Researcher: The target is the cell fate regulator YlbF from Bacillota: MRVIEFAKQLGKALAESDEFQKYQQAKQVLDQHEAARVMLDDFRKKQMEYERKKLNGDQLLQPYEEELRKLSAVIGLNPYIREYLMAEFQFSSLMMEVQKIIGKAVGLEMPELENGAGMNAP

The starting minibinder is: SDILKYFKRRMSSFLNLLKAAGLSDEDLERFSKATTEELRKFFDKLKKLRNQGYSDSEIIDIALEIIRNL

Structure prediction before any mutation:
Amino acid sequence: MRVIEFAKQLGKALAESDEFQKYQQAKQVLDQHEAARVMLDDFRKKQMEYERKKLNGDQLLQPYEEELRKLSAVIGLNPYIREYLMAEFQFSSLMMEVQKIIGKAVGLEMPELENGAGMNAP
Amino acid sequence: SDILKYFKRRMSSFLNLLKAAGLSDEDLERFSKATTEELRKFFDKLKKLRNQGYSDSEIIDIALEIIRNL
Repeated sequence: MRVIEFAKQLGKALAESDEFQKYQQAKQVLDQHEAARVMLDDFRKKQMEYERKKLNGDQLLQPYEEELRKLSAVIGLNPYIREYLMAEFQFSSLMMEVQKIIGKAVGLEMPELENGAGMNAP
Repeated sequence: SDILKYFKRRMSSFLNLLKAAGLSDEDLERFSKATTEELRKFFDKLKKLRNQGYSDSEIIDIALEIIRNL
């Protein structure tokens, strides 16, 4: 099937992209530095917990927002975490662009997804 | 879809670092909409500054100024 063959070619191009390879390299470096990896894992757990509390309509979110802000400042000083998150951002942005191109080509645009998740991080 | 939410969540981690460094929500939104090519140029410039010996503090300040002027 022509569509499936193009999908396989797209997958190969993504796997060979500079963005994906840099992302994998940064992940391997981060995984070799346990203290940095644990710190990032803790941050992500708190991020997910905050998102869950917000979706459940919990009030008084300000202490959790402040904790995330403080932790963001600390993890941003760690060069292994910083390089990983920068590379992750670049690869994730590439994936979002690919999905946008596909959606536009078939007339399926999702503006609510384009506006929401990336800018409303806790 | 779930895959879009997955990648948007991963992008949000870096945006939180920028917010903690002082970037406004409006500037964060503009940065999050940057094209792949614009992002490559931006991050290549930061890498060049590091290779030239700029400190992390100096690179962060320059990065924020670039983003604010997008």

Modeller: All structures and binding outcomes here are computed predictions, with no measurements behind them.

Researcher: Do I3Y and D25M leave binding increased, decreased or unchanged?

Modeller: Sharply decreased, in the prediction. Binder Ile3, on helix 1, has no steady target contact, and Asp25, on helix 2, only grazes target Met119. The variant has no reliable pose, which those sparse contacts don't explain.

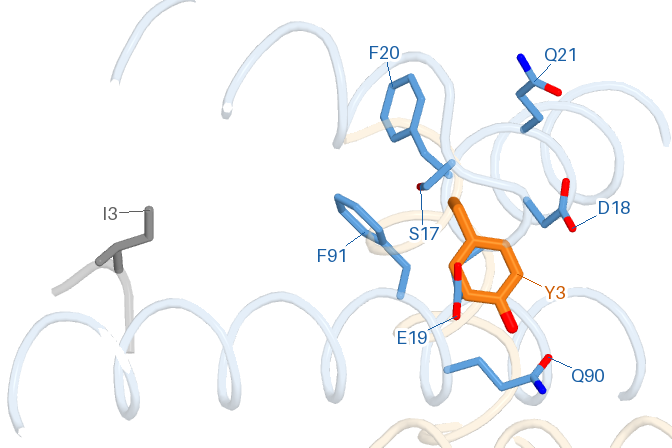
I3Y overlaid on the earlier pose by target Gln90 and Phe91, with the old side chain gray, the new orange and target residues blue. Each close-up shows one of several predicted models, with close polar atoms joined by dashes; the text follows the consensus of the predictions, so the two can differ.

Researcher: After R10D and R40N, how well does it bind?

Modeller: Much less well, by prediction. Binder Arg10 and Arg40 form salt bridges with target Glu88 and Glu19. Both positive charges go, and aspartate may repel Glu88, plausibly explaining why no convincing pose remains.

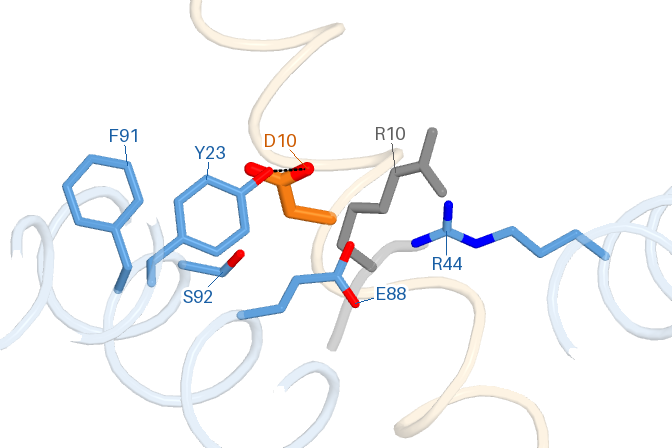
R10D beside target Arg44 and Glu88.

Researcher: Do L17F and D25P hurt or help?

Modeller: They hurt predicted binding. Binder Leu17 nestles among target Ser72, Ile75, Gly76 and Leu85, while phenylalanine keeps only Gly76, suggesting the ring fits poorly. Pro25 also loses the light touch on target Met119.

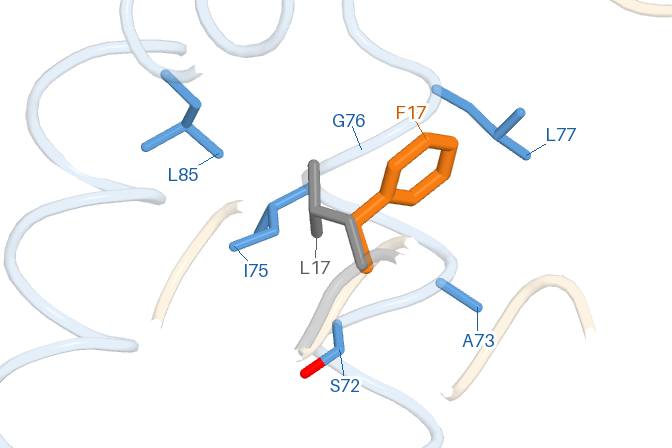
L17F among target Ser72, Ile75, Gly76 and Leu85.

Researcher: Do I3M and F7V reduce binding?

Modeller: Yes, modelled binding falls steeply. Binder Phe7 lies against target Ser92, Met95 and Met96, and valine may be too short to cover them. The variant cannot be placed confidently, though I3M could contribute.

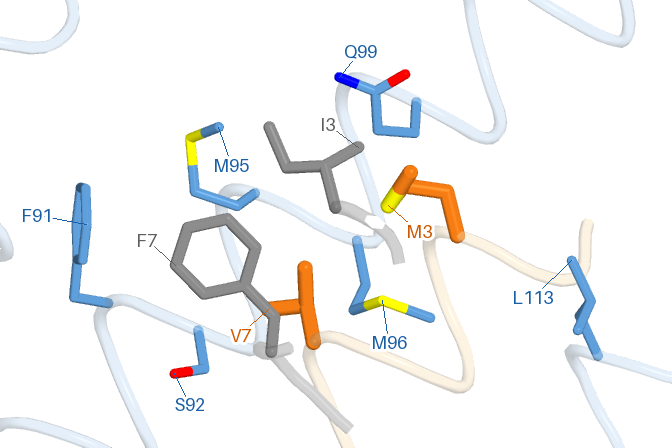
F7V and I3M overlaid on the earlier pose near target Ser92, Met95 and Met96.

Researcher: How would you classify the effect of L15I and E29W?

Modeller: A large predicted decrease. Binder Leu15 touches target Phe89, and binder Glu29 touches target Met119. Altered branching or tryptophan's bulk might disturb these contacts, but there is no dependable pose to inspect.

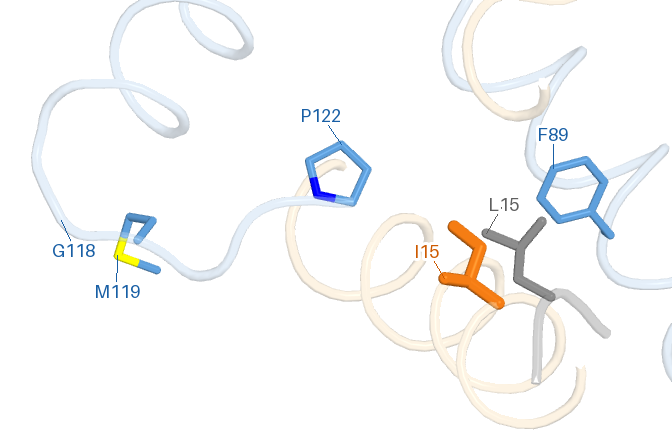
L15I near target Phe89 and Met119.

Researcher: How does binding fare after R10L and L46P?

Modeller: It is expected to be far weaker, with no settled pose. Leucine cannot replace binder Arg10's salt bridge to target Glu88. Binder Leu46 only brushes target Met86, but proline there may disrupt helix 3.

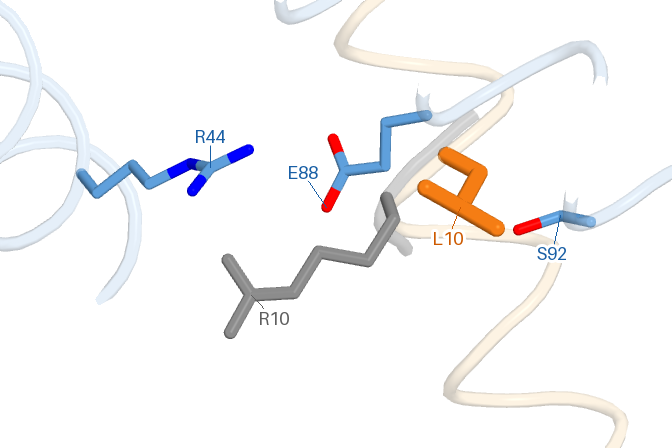
R10L beside target Arg44, Glu88 and Ser92.

Researcher: Do L4F and M11R hurt or help the starting design?

Modeller: They help predicted binding, making this the current lead. Binder Arg11 keeps methionine's contacts with target Phe89, Ser92 and Ser93, adds Met96 and hydrogen bonds to Ser93. A long stem with a polar tip seems to suit that mixed surface. Binder Phe4 keeps target Met96 and Leu113, trading Gln99 and Met110 for Lys100 and Glu112. Either change could be responsible.

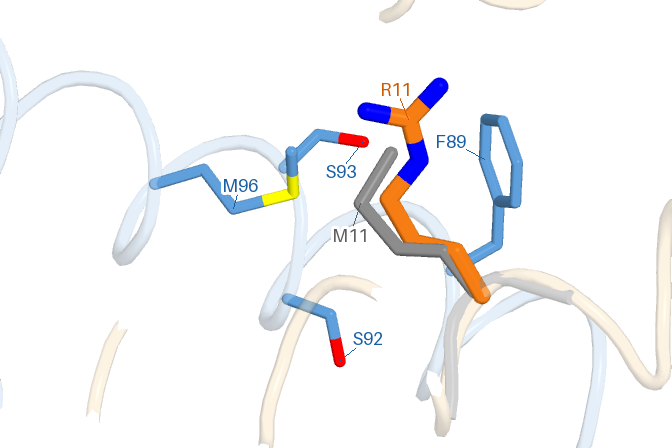
M11R among target Phe89, Ser92, Ser93 and Met96.

Researcher: Does adding F14L and N16S reduce binding?

Modeller: No, computed binding increases. Binder Leu14 covers target Leu85, Met86 and Phe89 as phenylalanine does, so the ring appears dispensable. Binder Ser16 hydrogen bonds to target Gln47, which asparagine only skims, while binder Ser12 loses its bond there. Neither change is isolated, and both join L4F and M11R in the current lead.

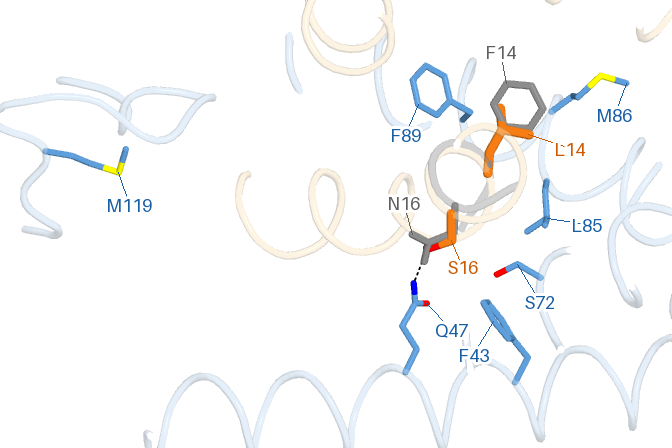
F14L and N16S with target Gln47, Leu85, Met86 and Phe89.

Researcher: Is binding increased, decreased or unchanged by K5R and A20V?

Modeller: Decreased, in the model. Binder position 5 has no steady contact either way. Binder Val20 keeps alanine's contacts with target Ser72 and Ala73 and adds Arg69. Contacts also rearrange at the other end of helix 1, so the added bulk may nudge it.

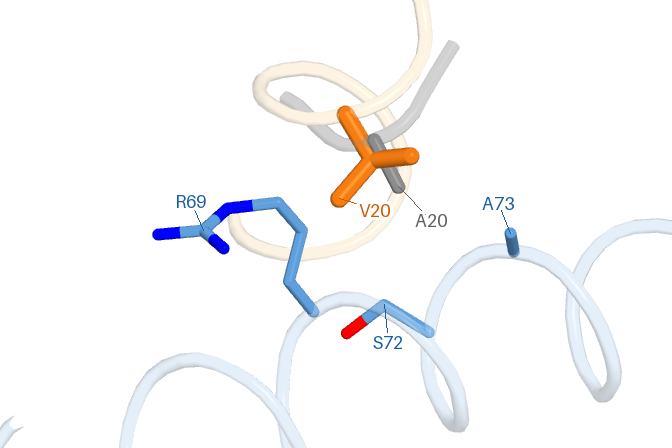
A20V beside target Arg69, Ser72 and Ala73.

Researcher: With F43Y and I60L, how well does it bind?

Modeller: Less well than the current lead, by prediction. Binder Tyr43 keeps target Met86 and Gln90 and adds a hydrogen bond to Met86's backbone. However, binder Leu60 loses isoleucine's contact with target Arg82, and binder Arg50 loses its salt bridge to target Glu83, perhaps outweighing that bond.

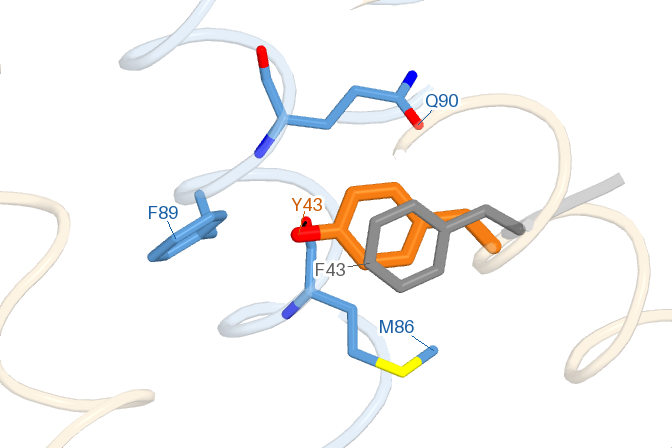
F43Y with target Met86, Phe89 and Gln90.

Researcher: Say whether T36S and L39V hurt or help.

Modeller: Neither, as modelled, so the current lead stays. On binder helix 3, Ser36 preserves threonine's contact with target Leu94 and hydrogen bond to Glu97, while binder Val39 still reaches target Phe89. The smaller side chains apparently do the same jobs.

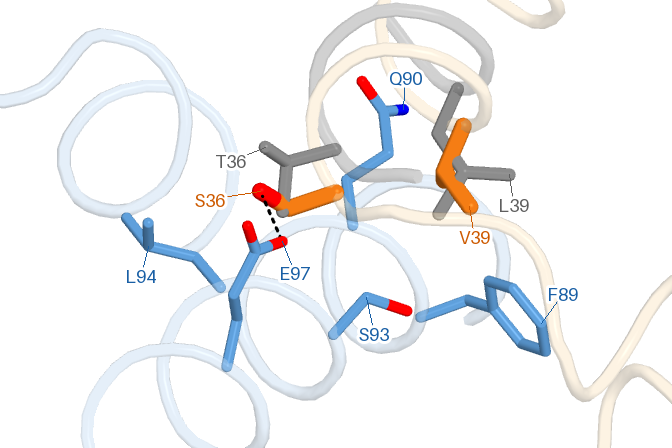
T36S and L39V near target Phe89, Leu94 and Glu97.

Researcher: Do F7L and R11L weaken binding?

Modeller: Yes, greatly, in the prediction, and no trustworthy pose emerges. In the current lead, binder Phe7 meets target Phe91, Ser92 and Met95. The leucines supply neither that broad ring nor binder Arg11's hydrogen bond to target Ser93, and either loss might matter.

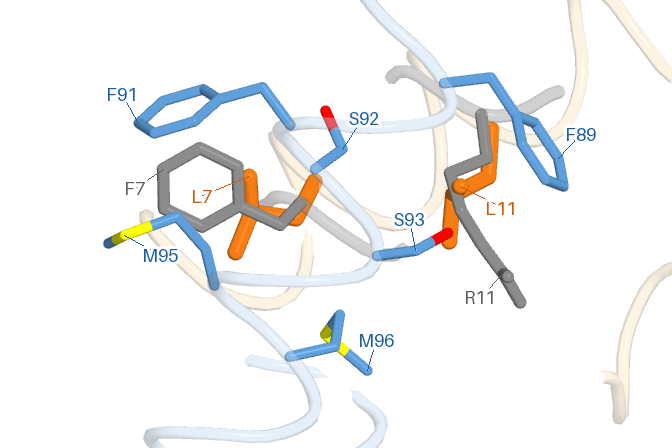
R11L and F7L with target Phe89, Phe91, Ser93 and Met95.

Researcher: Classify the effect of I3V and F7I.

Modeller: Predicted binding decreases. Binder position 3 retains the current lead's contact with target Gln99, but binder Ile7 exchanges target Phe91 for Met96. This round again suggests a preference for phenylalanine at position 7, without isolating it.

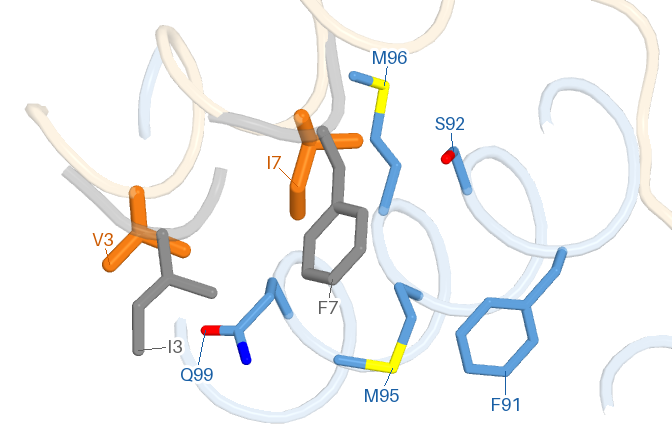
F7I and I3V near target Phe91, Met95, Met96 and Gln99.

Researcher: After S1T and R40Y, how is binding?

Modeller: It is expected to be weaker. Binder position 1 has no steady contact, and position 40 only grazes the target, before and after. Binder Asp44 loses its salt bridge to target Lys22, which the tyrosine now brushes, but the cause is unclear.

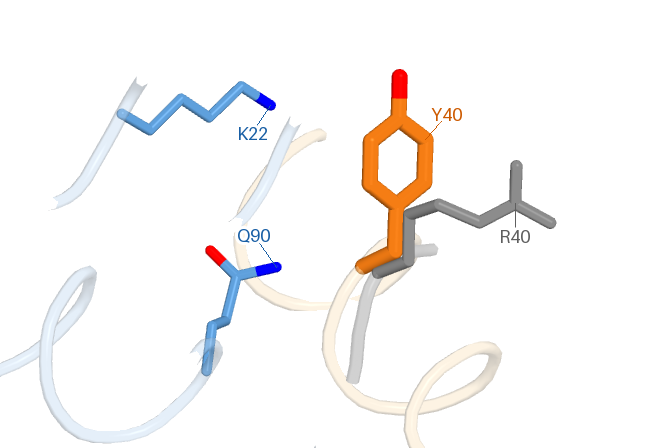
R40Y beside target Lys22 and Gln90.

Researcher: Do S13Q and L15W help or hurt?

Modeller: They hurt modelled binding badly, leaving the pose uncertain. Binder Ser13 hydrogen bonds to target Arg44 and Gln47, and binder Leu15 rests on target Phe89. Both replacements are larger and may crowd helix 1 off the surface.

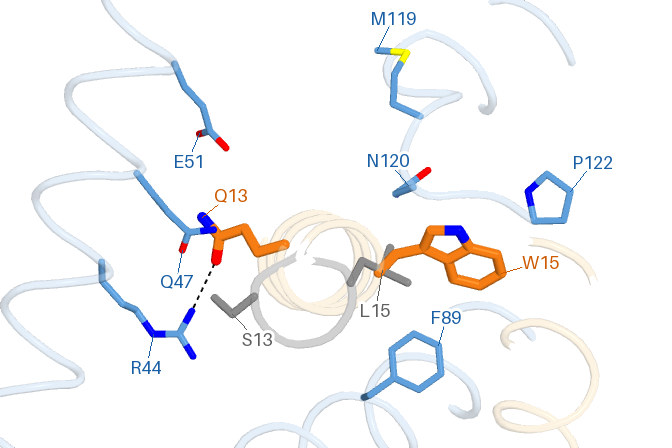
S13Q and L15W with target Arg44, Gln47 and Phe89.

Researcher: Do S12T and L39F reduce binding?

Modeller: Yes, the predicted drop is large. Binder position 12 still only skims target Gln47, while binder Phe39 keeps target Phe89 and adds Ser93. Binder Arg11 loses its packing against that serine, so the ring may compete for space.

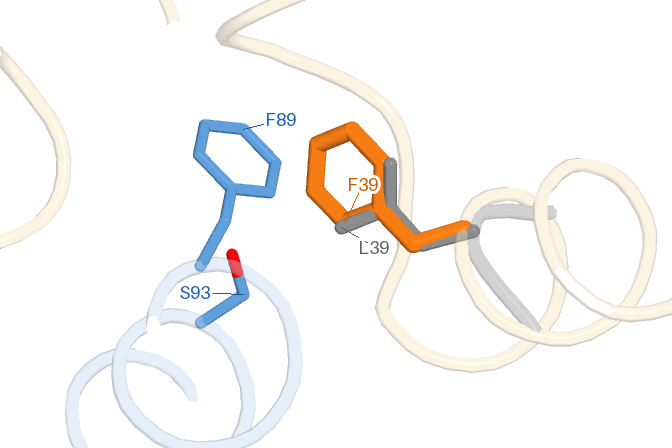
L39F beside target Phe89 and Ser93.

Researcher: Do L14T and A20L raise binding, lower it or leave it unchanged?

Modeller: They lower computed binding, and the pose shifts. Smaller and more polar than leucine, binder Thr14 keeps target Phe89 but loses Leu85 and Met86. Binder Leu20 leaves target Ser72 and Ala73 for Leu68, possibly because it outgrows alanine's space.

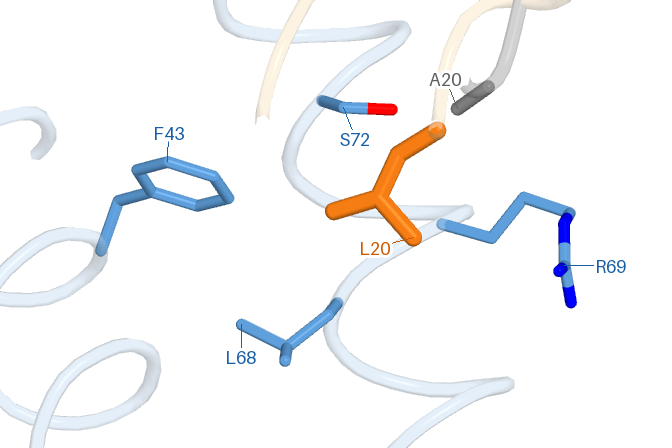
A20L near target Leu68 and Ser72, with the old binder overlaid on the new pose.

Researcher: After R11G and R50Y, how well does it bind?

Modeller: Far less well, by prediction, with no credible pose. Glycine removes the binder side chain spanning target Phe89, Ser92, Ser93 and Met96, and may loosen helix 1. Tyrosine cannot keep binder Arg50's salt bridge to target Glu83.

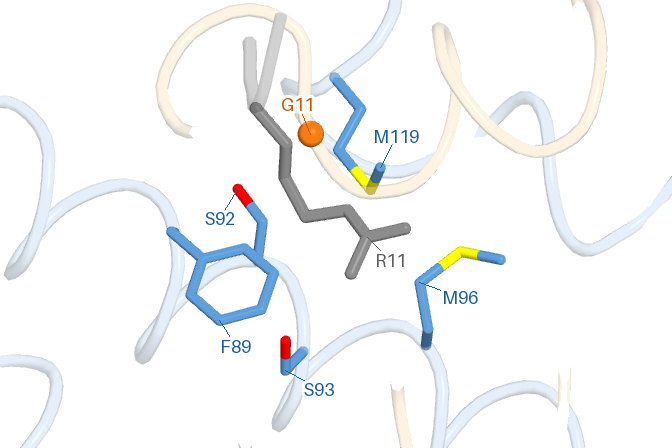
R11G among target Phe89, Ser92, Ser93 and Met96.

Researcher: Which design is best overall?

Modeller: The one carrying L4F, M11R, F14L and N16S, with a confidently modelled interface and far better predicted binding than the start: SDIFKYFKRRRSSLLSLLKAAGLSDEDLERFSKATTEELRKFFDKLKKLRNQGYSDSEIIDIALEIIRNL

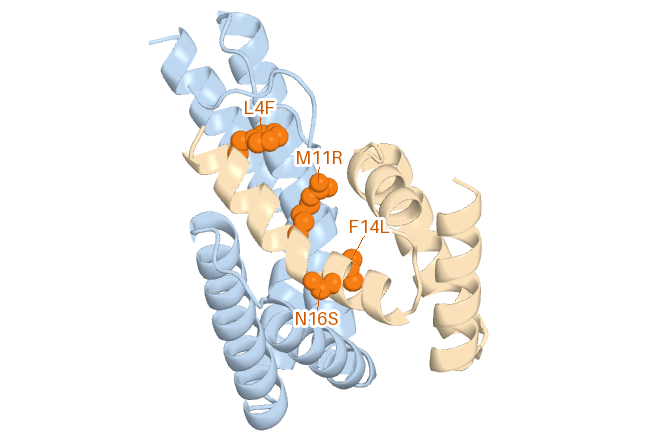
The final complex, with the target pale blue, the binder pale orange and side chains that differ from the start as orange spheres.

Researcher: What does this target want from a binder?

Modeller: The predictions favor a helix laid along the target's largely hydrophobic stretch from Leu85 to Met96. Because the changes come in pairs, individual preferences are inferences. On the binder, they point to phenylalanine at 4 and 7, leucine at 14, 15 and 17, and arginine at 11 for both packing and hydrogen bonding. Helix 3 adds Phe43, leucine or valine at 39, and a small hydroxyl side chain at 36.

Around that core, they favor binder serines 13 and 16 facing target Gln47, and salt bridges from binder Arg10, Arg50 and Asp56 to target Glu88, Glu83 and Arg82, respectively. They disfavor extra bulk at binder positions 13, 15, 17, 20 and 39, a small polar residue at 14, losing the ring at 7 or the positive charge at 10, and proline or glycine within the contacting helices.